How can a binder cover an exposed, partly aromatic helix and also satisfy the acidic side chains along it? Trafficking protein particle complex subunit 2-like protein poses this problem to a nanobody. The structures and binding effects described here all come from computation, not from experiment.

Target: MAVCIAVIAKENYPLYIRSVPTENELKFHYTVHTSLDVVDEKISAMGKALVDQRELYLGLLYPTEDYKVYGYVTNSKVKFVMVVDSSNTALRDNEIRSMFRKLHNSYTDIMCNPFYNPGDRIHSRAFDTMVNSMMMQVC

Starting nanobody: QLQLVESGGGLVQAGGSMRLSCAASGSSSSNNKGWHRQAPGKQRELVAAIIRGLLLYDDSVKGRFTISRDNTKNTVYLQMNSLKVEDTAVYYCARTAPLSGPQFYWGQGTQVTVSS

Modelled complex:
Amino acid sequence: MAVCIAVIAKENYPLYIRSVPTENELKFHYTVHTSLDVVDEKISAMGKALVDQRELYLGLLYPTEDYKVYGYVTNSKVKFVMVVDSSNTALRDNEIRSMFRKLHNSYTDIMCNPFYNPGDRIHSRAFDTMVNSMMMQVC
Amino acid sequence: QLQLVESGGGLVQAGGSMRLSCAASGSSSSNNKGWHRQAPGKQRELVAAIIRGLLLYDDSVKGRFTISRDNTKNTVYLQMNSLKVEDTAVYYCARTAPLSGPQFYWGQGTQVTVSS
């Protein structure tokens, strides 16, 4: 179960942020935006030979006491950030990777809509439904 | 090693203003800083932050508090206006460095007391 999911434009402003309603939203904005320093570091460490690769899963960006933060970057430099509760042992690396692929596919579908301007905030019922399923996978 | 020193706290009447300072010393590549506060018997909470140039505020302080930075002095400020009794707390400056060790560094804090 993800507790926060974010889509960040290449210019580093949020296109979409959703977090669980039982937590302080400021805490997740803080966590997501500080994680972009780690995204920049990992991209820089990959070197130029990997710049052209599509669908870059960055893995665990960093743990905190309460959360694990995961990252993914597209060839167009849109970033996906996923925050997971540290106590959640059910989500393994392959499952996180699969969730990012679903996010990327759904984002791509939105960008194929000719009425959607690149860089606009995401307003999609299908995207919301898919994100909600990733955040409600607990019981 | 990074060190953070908070100053500027004290006693102020409700409706008054106060400015807190956080001077950073030591070497660090991170510019991310935040102000946290802890009222008696409460958990420490984030109040305001500067993250990659983005200014973040808790809803309870929006419009009343302003975070800013003086790069030439390596100092972060919290300007607090229209102070309320519920703003009474120890205020801490903190830096988060996601790629460094596991620790957040805090100063000793500075007490802010708002009287009616």

Numbering is sequential along each chain, not by an antibody scheme. All edits are in the nanobody, and each mutant is compared with the parent, the best design so far.

What follows from Lys33 to Thr, Pro98 to Leu and Ser100 to Gly? Only Pro98, in CDR3, reaches the target, grazing its Val38.

Result: Predicted binding is improved, and this mutant becomes the parent. Leu98 lies against target Asp37 and Glu41, while binder Pro102 meets target Val38. Leucine's longer reach may help, though the edits share the credit.

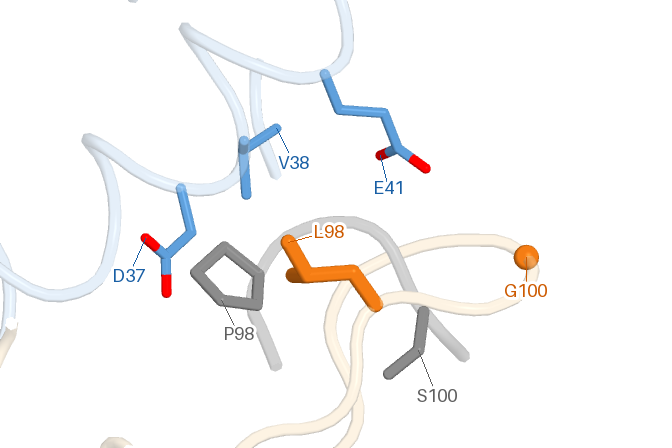
Pro98 to Leu and Ser100 to Gly near target Asp37, Val38 and Glu41, with old side chains gray, new ones orange and target residues blue. Each close-up shows one of several predicted models, with close polar atoms joined by dashes; the text follows the consensus of the predictions, so the two can differ.

How do Asn32 to Thr, Ile51 to Val and Gln103 to Gly fare? Asn32 in CDR1 hydrogen-bonds to target Asp37, Ile51 in CDR2 rests on target Tyr30 and His33, and Gln103 makes no lasting contact.

Result: The mutant ranks lower. Thr32 keeps the hydrogen bond and adds packing, and Val51 keeps both partners, so the contacts do not explain the drop.

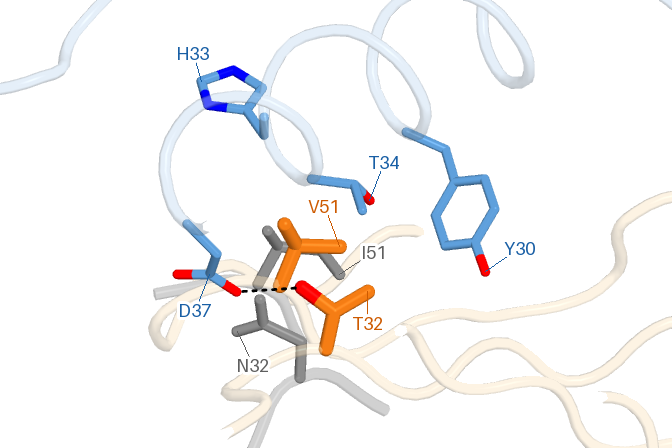
Ile51 to Val and Asn32 to Thr beside target Tyr30, His33, Thr34 and Asp37.

What about Leu56 to Ile with Tyr57 to Asp? In CDR2, Leu56 covers target Leu26, His29 and Tyr30, while Tyr57 brushes target Leu26.

Result: Predicted binding is greatly reduced, and no reliable pose emerges. Isoleucine branches nearer the backbone and may fit the helix poorly, but its effect is not isolated.

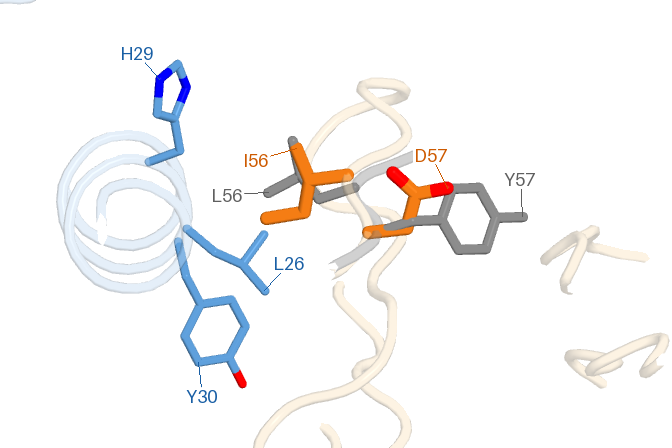
Leu56 to Ile and Tyr57 to Asp with target Leu26, His29 and Tyr30.

What happens with Ser30 to Ala and Phe104 to Leu? In this parent, Ser30 hydrogen-bonds to target Asp37 and Phe104 leans on target Tyr30.

Result: The modelled interaction gets weaker. Alanine lacks the bonding hydroxyl and Leu104 hardly reaches the tyrosine; either loss could be responsible.

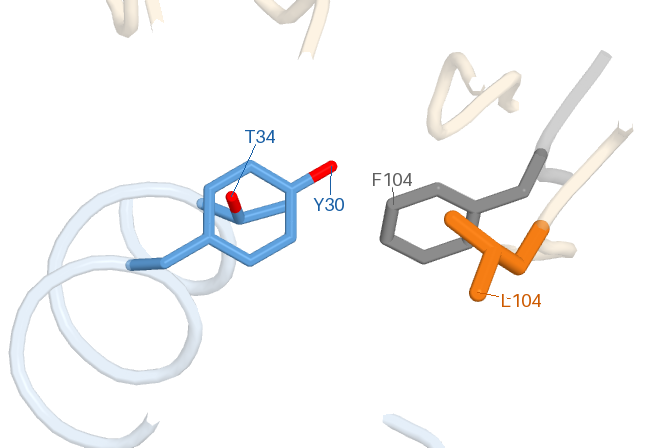
Phe104 to Leu near target Tyr30 and Thr34.

Where do Leu54 to Gln, Leu56 to Trp and Ala94 to Val lead? Leu54 touches target His33, Leu56 covers target Leu26, His29 and Tyr30, and Ala94 grazes that tyrosine.

Result: The mutant ranks far lower, without a dependable pose. Tryptophan may be too bulky here, although the other edits could also contribute.

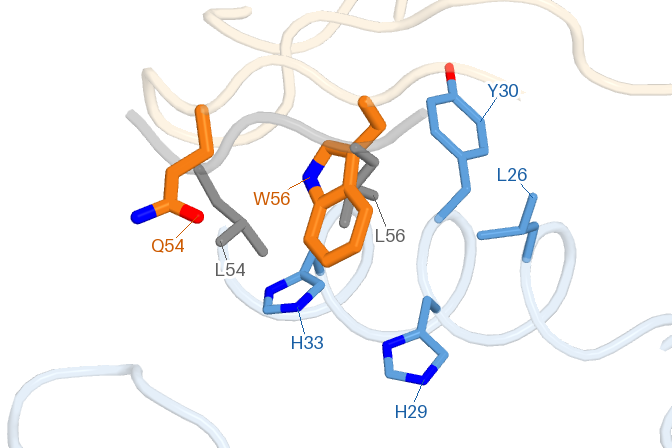
Leu56 to Trp and Leu54 to Gln with target Leu26, His29, Tyr30 and His33.

How does Tyr57 to Asp fare alongside Thr96 to Leu? Tyr57 skims target Leu26, and Thr96 in CDR3 sits against target Thr34.

Result: Predicted affinity is much higher, and both edits are carried forward. Leu96 spans target Thr34 and Tyr62, and binder His36 gains a hydrogen bond to target Tyr30. Asp57 remains peripheral, so added nonpolar packing is a plausible cause.

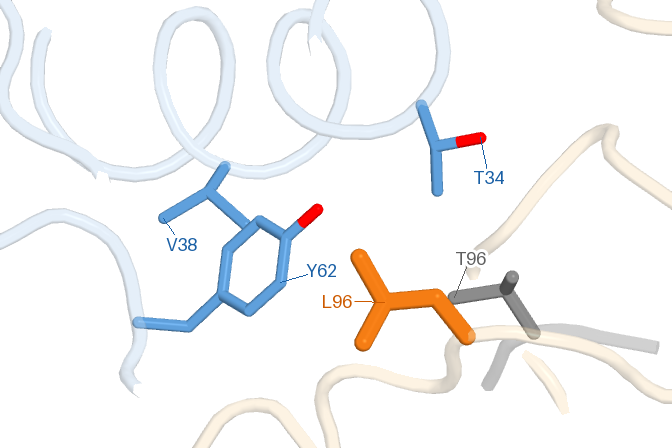
Thr96 to Leu beside target Thr34, Val38 and Tyr62.

What comes of Ile51 to Val, Ala97 to Ser and Gly101 to Ser? Ile51 now touches target Tyr30, His33 and Thr34; the other two have no stable partner.

Result: Predicted binding is essentially unchanged, and the parent stays. Val51 loses target Thr34 but keeps both rings, suggesting that the smaller hydrophobic side chain suffices.

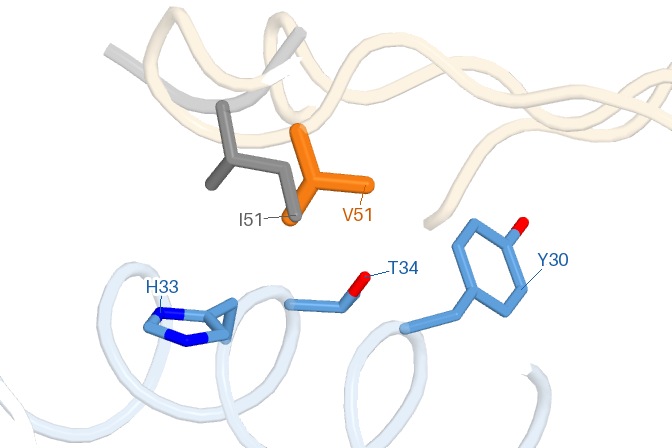
Ile51 to Val with target Tyr30, His33 and Thr34.

What if Ile51 to Val accompanies Leu96 to Thr? Ile51 has those same three partners, and Leu96 bridges target Thr34 and Tyr62.

Result: The modelled interaction gets much weaker. Thr96 misses target Tyr62, Val51 misses target Thr34, and binder His36 leaves target Tyr30. Since the previous mutant tolerates valine, losing leucine is the likelier cause.

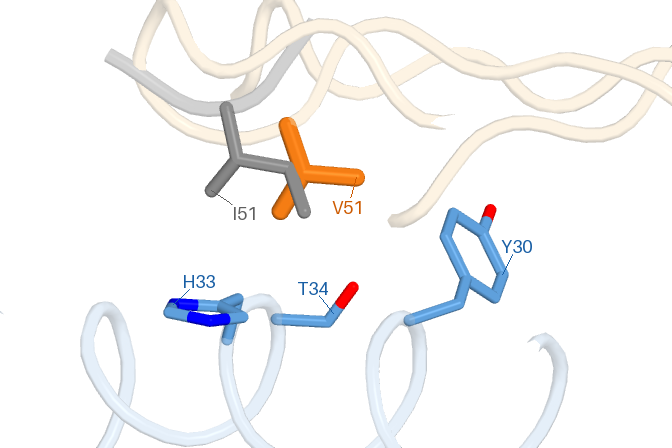
Ile51 to Val facing target Tyr30, His33 and Thr34.

And if Ala97 to Asp joins Ile51 to Val and Leu96 to Thr? Ala97 has no lasting target contact, whereas Ile51 and Leu96 both lie on the helix.

Result: This mutant ranks higher and becomes the parent. Thr96 and the backbone of binder Asn32 hydrogen-bond to target Tyr30, and binder Leu98 gains target Thr34 and Tyr62. Asp97 alone separates this mutant from the previous one, yet has no steady target partner; it may reshape CDR3.

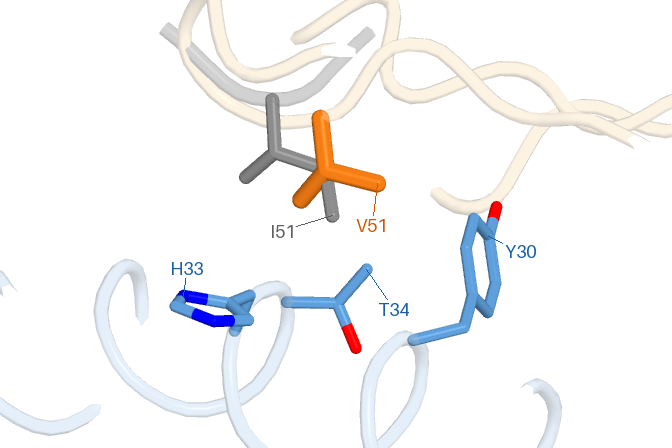
Ile51 to Val alongside target Tyr30, His33 and Thr34.

What do Asn32 to Asp and Phe104 to Asp do? Asn32 bonds to target Tyr30 and Asp37 and touches Thr34, while Phe104 rests on target Tyr62.

Result: Predicted affinity is far lower. Asp32 puts negative charge beside target Asp37, and Asp104 loses contact. Repulsion and lost aromatic packing probably both count.

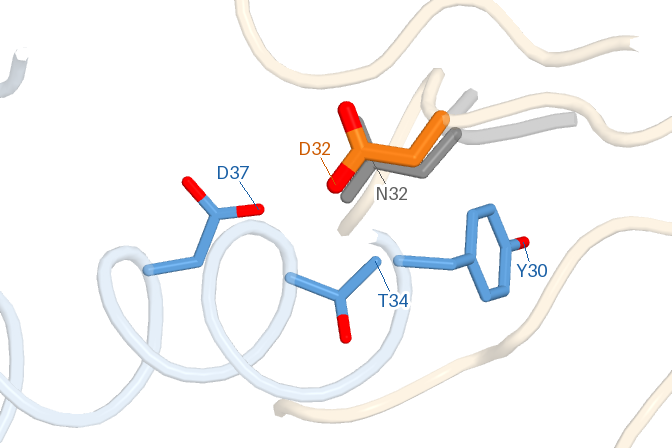
Asn32 to Asp near target Tyr30, Thr34 and Asp37.

How about Val51 to Thr with Thr96 to Leu? Val51 contacts target Tyr30, His33 and Thr34, and Thr96 hydrogen-bonds to that tyrosine.

Result: Predicted binding is sharply reduced. Polar Thr51 retains only target Tyr30, and Leu96 trades the hydrogen bond for packing against target Thr34. Leucine's value here may depend on the surrounding loop.

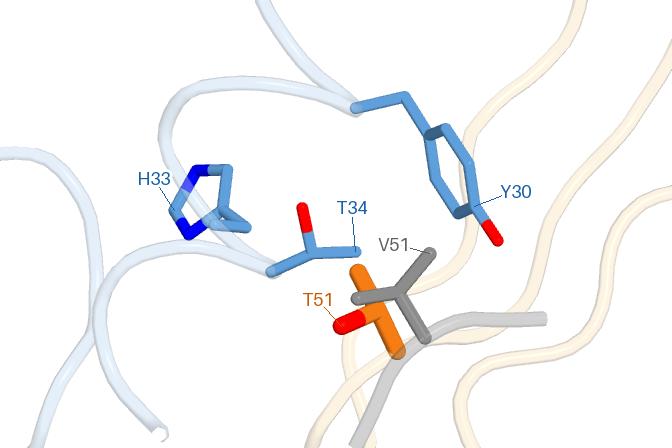
Val51 to Thr with target Tyr30, His33 and Thr34.

What follows Asp57 to Tyr, Thr96 to Leu and Leu99 to Arg? Asp57 grazes target Leu26, Thr96 bonds to target Tyr30, and Leu99 lies along target Asp37 and Glu41.

Result: The mutant ranks lower. Arg99 forms no lasting salt bridge, and Leu96 again shifts to target Thr34. The contacts surrendered at either position could explain it.

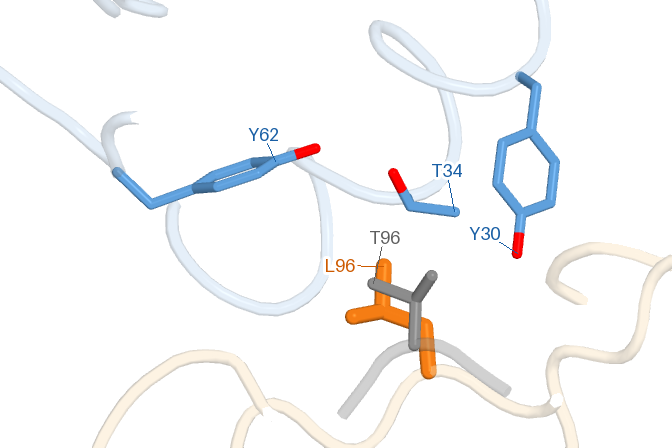
Thr96 to Leu near target Tyr30, Thr34 and Tyr62.

How do Arg52 to Asp, Ala94 to Arg and Leu99 to Arg compare? Arg52 touches target Leu36 and forms salt bridges with its Asp37 and Asp40. Ala94 brushes target Tyr30, and Leu99 meets target Asp37 and Glu41.

Result: The modelled interaction gets far weaker. Asp52 faces target Asp37 with like charge, and neither new arginine finds an acid on the target. The charge reversal is the likeliest cause.

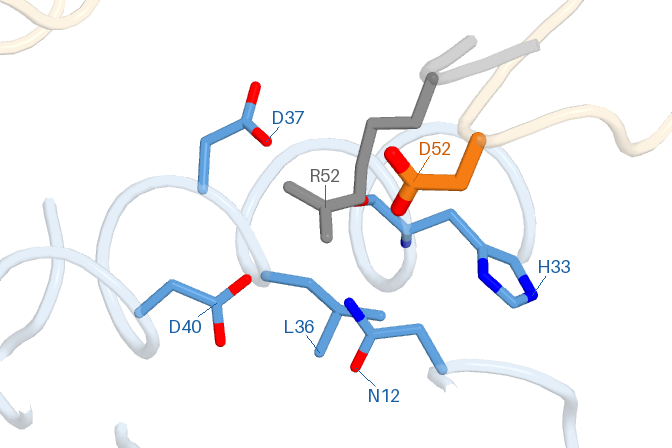
Arg52 to Asp beside target Leu36, Asp37 and Asp40.

What about Leu54 to Asp, Leu98 to Tyr and Pro102 to Ala? Leu54 covers target His33, Leu98 nestles among target Thr34, Val38 and Tyr62, and Pro102 shares that tyrosine.

Result: Predicted affinity is much lower, with no trustworthy pose. Disrupted nonpolar packing is plausible, but no single edit can be blamed.

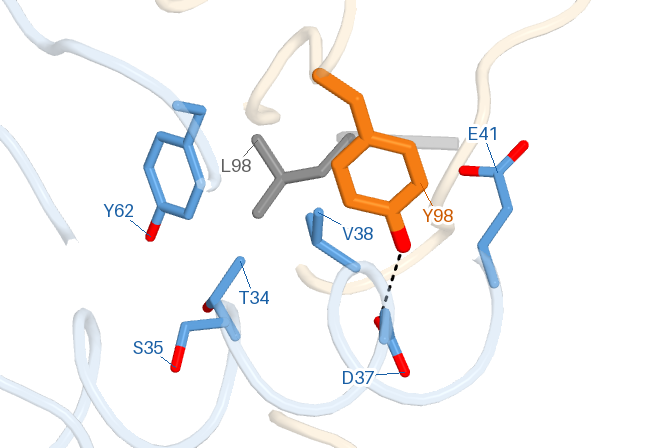
Leu98 to Tyr with target Thr34, Val38 and Tyr62.

Where do Leu56 to Asp, Asp57 to Tyr and Leu99 to Pro lead? Leu56 rests on target Leu26 and His29, Asp57 skims target Leu26, and Leu99 touches target Asp37 and Glu41.

Result: This mutant ranks far lower. Asp56 hydrogen-bonds to target His29, while Pro99 only brushes target Glu41. The bond may not repay burying a charge, and proline may distort CDR3.

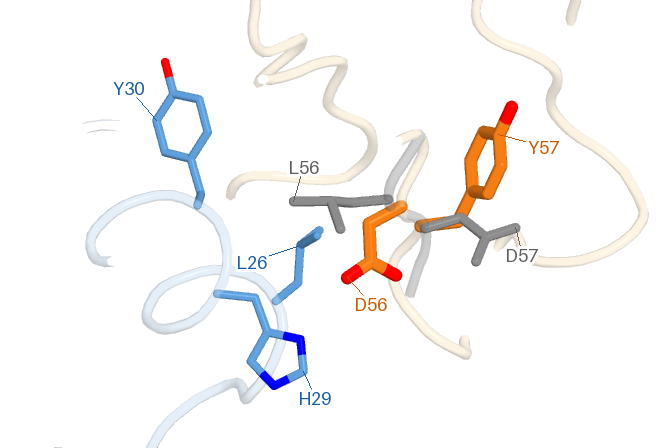
Leu56 to Asp and Asp57 to Tyr near target Leu26, His29 and Tyr30.

What happens with Asn32 to Ile and Phe104 to Tyr? Asn32 hydrogen-bonds to target Tyr30 and Asp37, and Phe104 leans on target Tyr62.

Result: Predicted binding is greatly reduced. Ile32 touches target Tyr30 and Thr34 but makes neither bond, and Tyr104 merely grazes target Tyr62, Pro63 and Thr64. Packing probably cannot replace the asparagine's polar contacts.

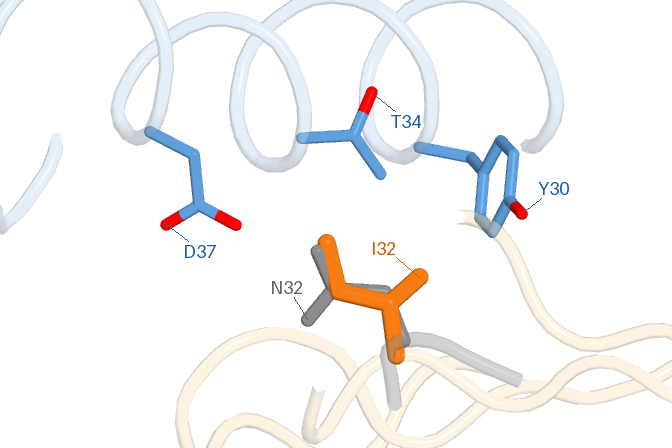
Asn32 to Ile beside target Tyr30, Thr34 and Asp37.

The best design carries Lys33 to Thr, Ile51 to Val, Tyr57 to Asp, Ala97 to Asp, Pro98 to Leu and Ser100 to Gly. It ranks far higher than the start, with a confidently predicted interface.

Its sequence: QLQLVESGGGLVQAGGSMRLSCAASGSSSSNNTGWHRQAPGKQRELVAAIVRGLLLDDDSVKGRFTISRDNTKNTVYLQMNSLKVEDTAVYYCARTDLLGGPQFYWGQGTQVTVSS

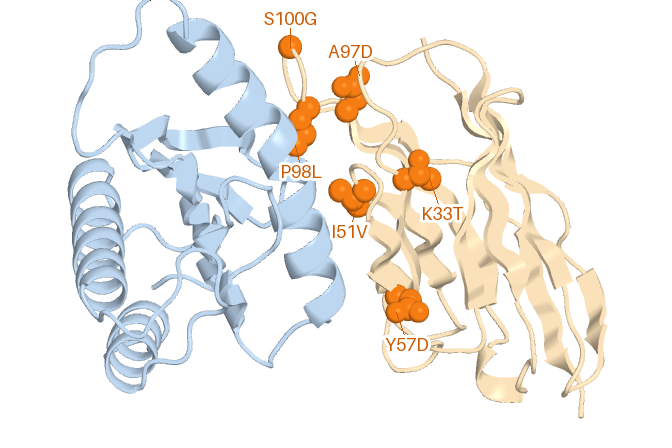
The final complex, target pale blue and binder pale orange, with side chains that differ from the start as orange spheres.

The predictions favor medium-sized nonpolar side chains at binder positions 51, 54 and 56, covering target Leu26, His29, Tyr30 and His33. They also favor binder Leu98, Pro102 and Phe104 around target Tyr62. At the acidic stretch, they prefer binder Arg52 for salt bridges, Asn32 and the Gly100 backbone for hydrogen bonds, and Leu99 for packing. Binder Thr96 does best alongside Asp97, when it bonds to target Tyr30.

Although the evidence comes mostly from combined edits, the predictions argue against acids at binder positions 32 and 52, polar replacements at 51, 54 and 56, and assuming that any arginine near the target's acids will pair with them.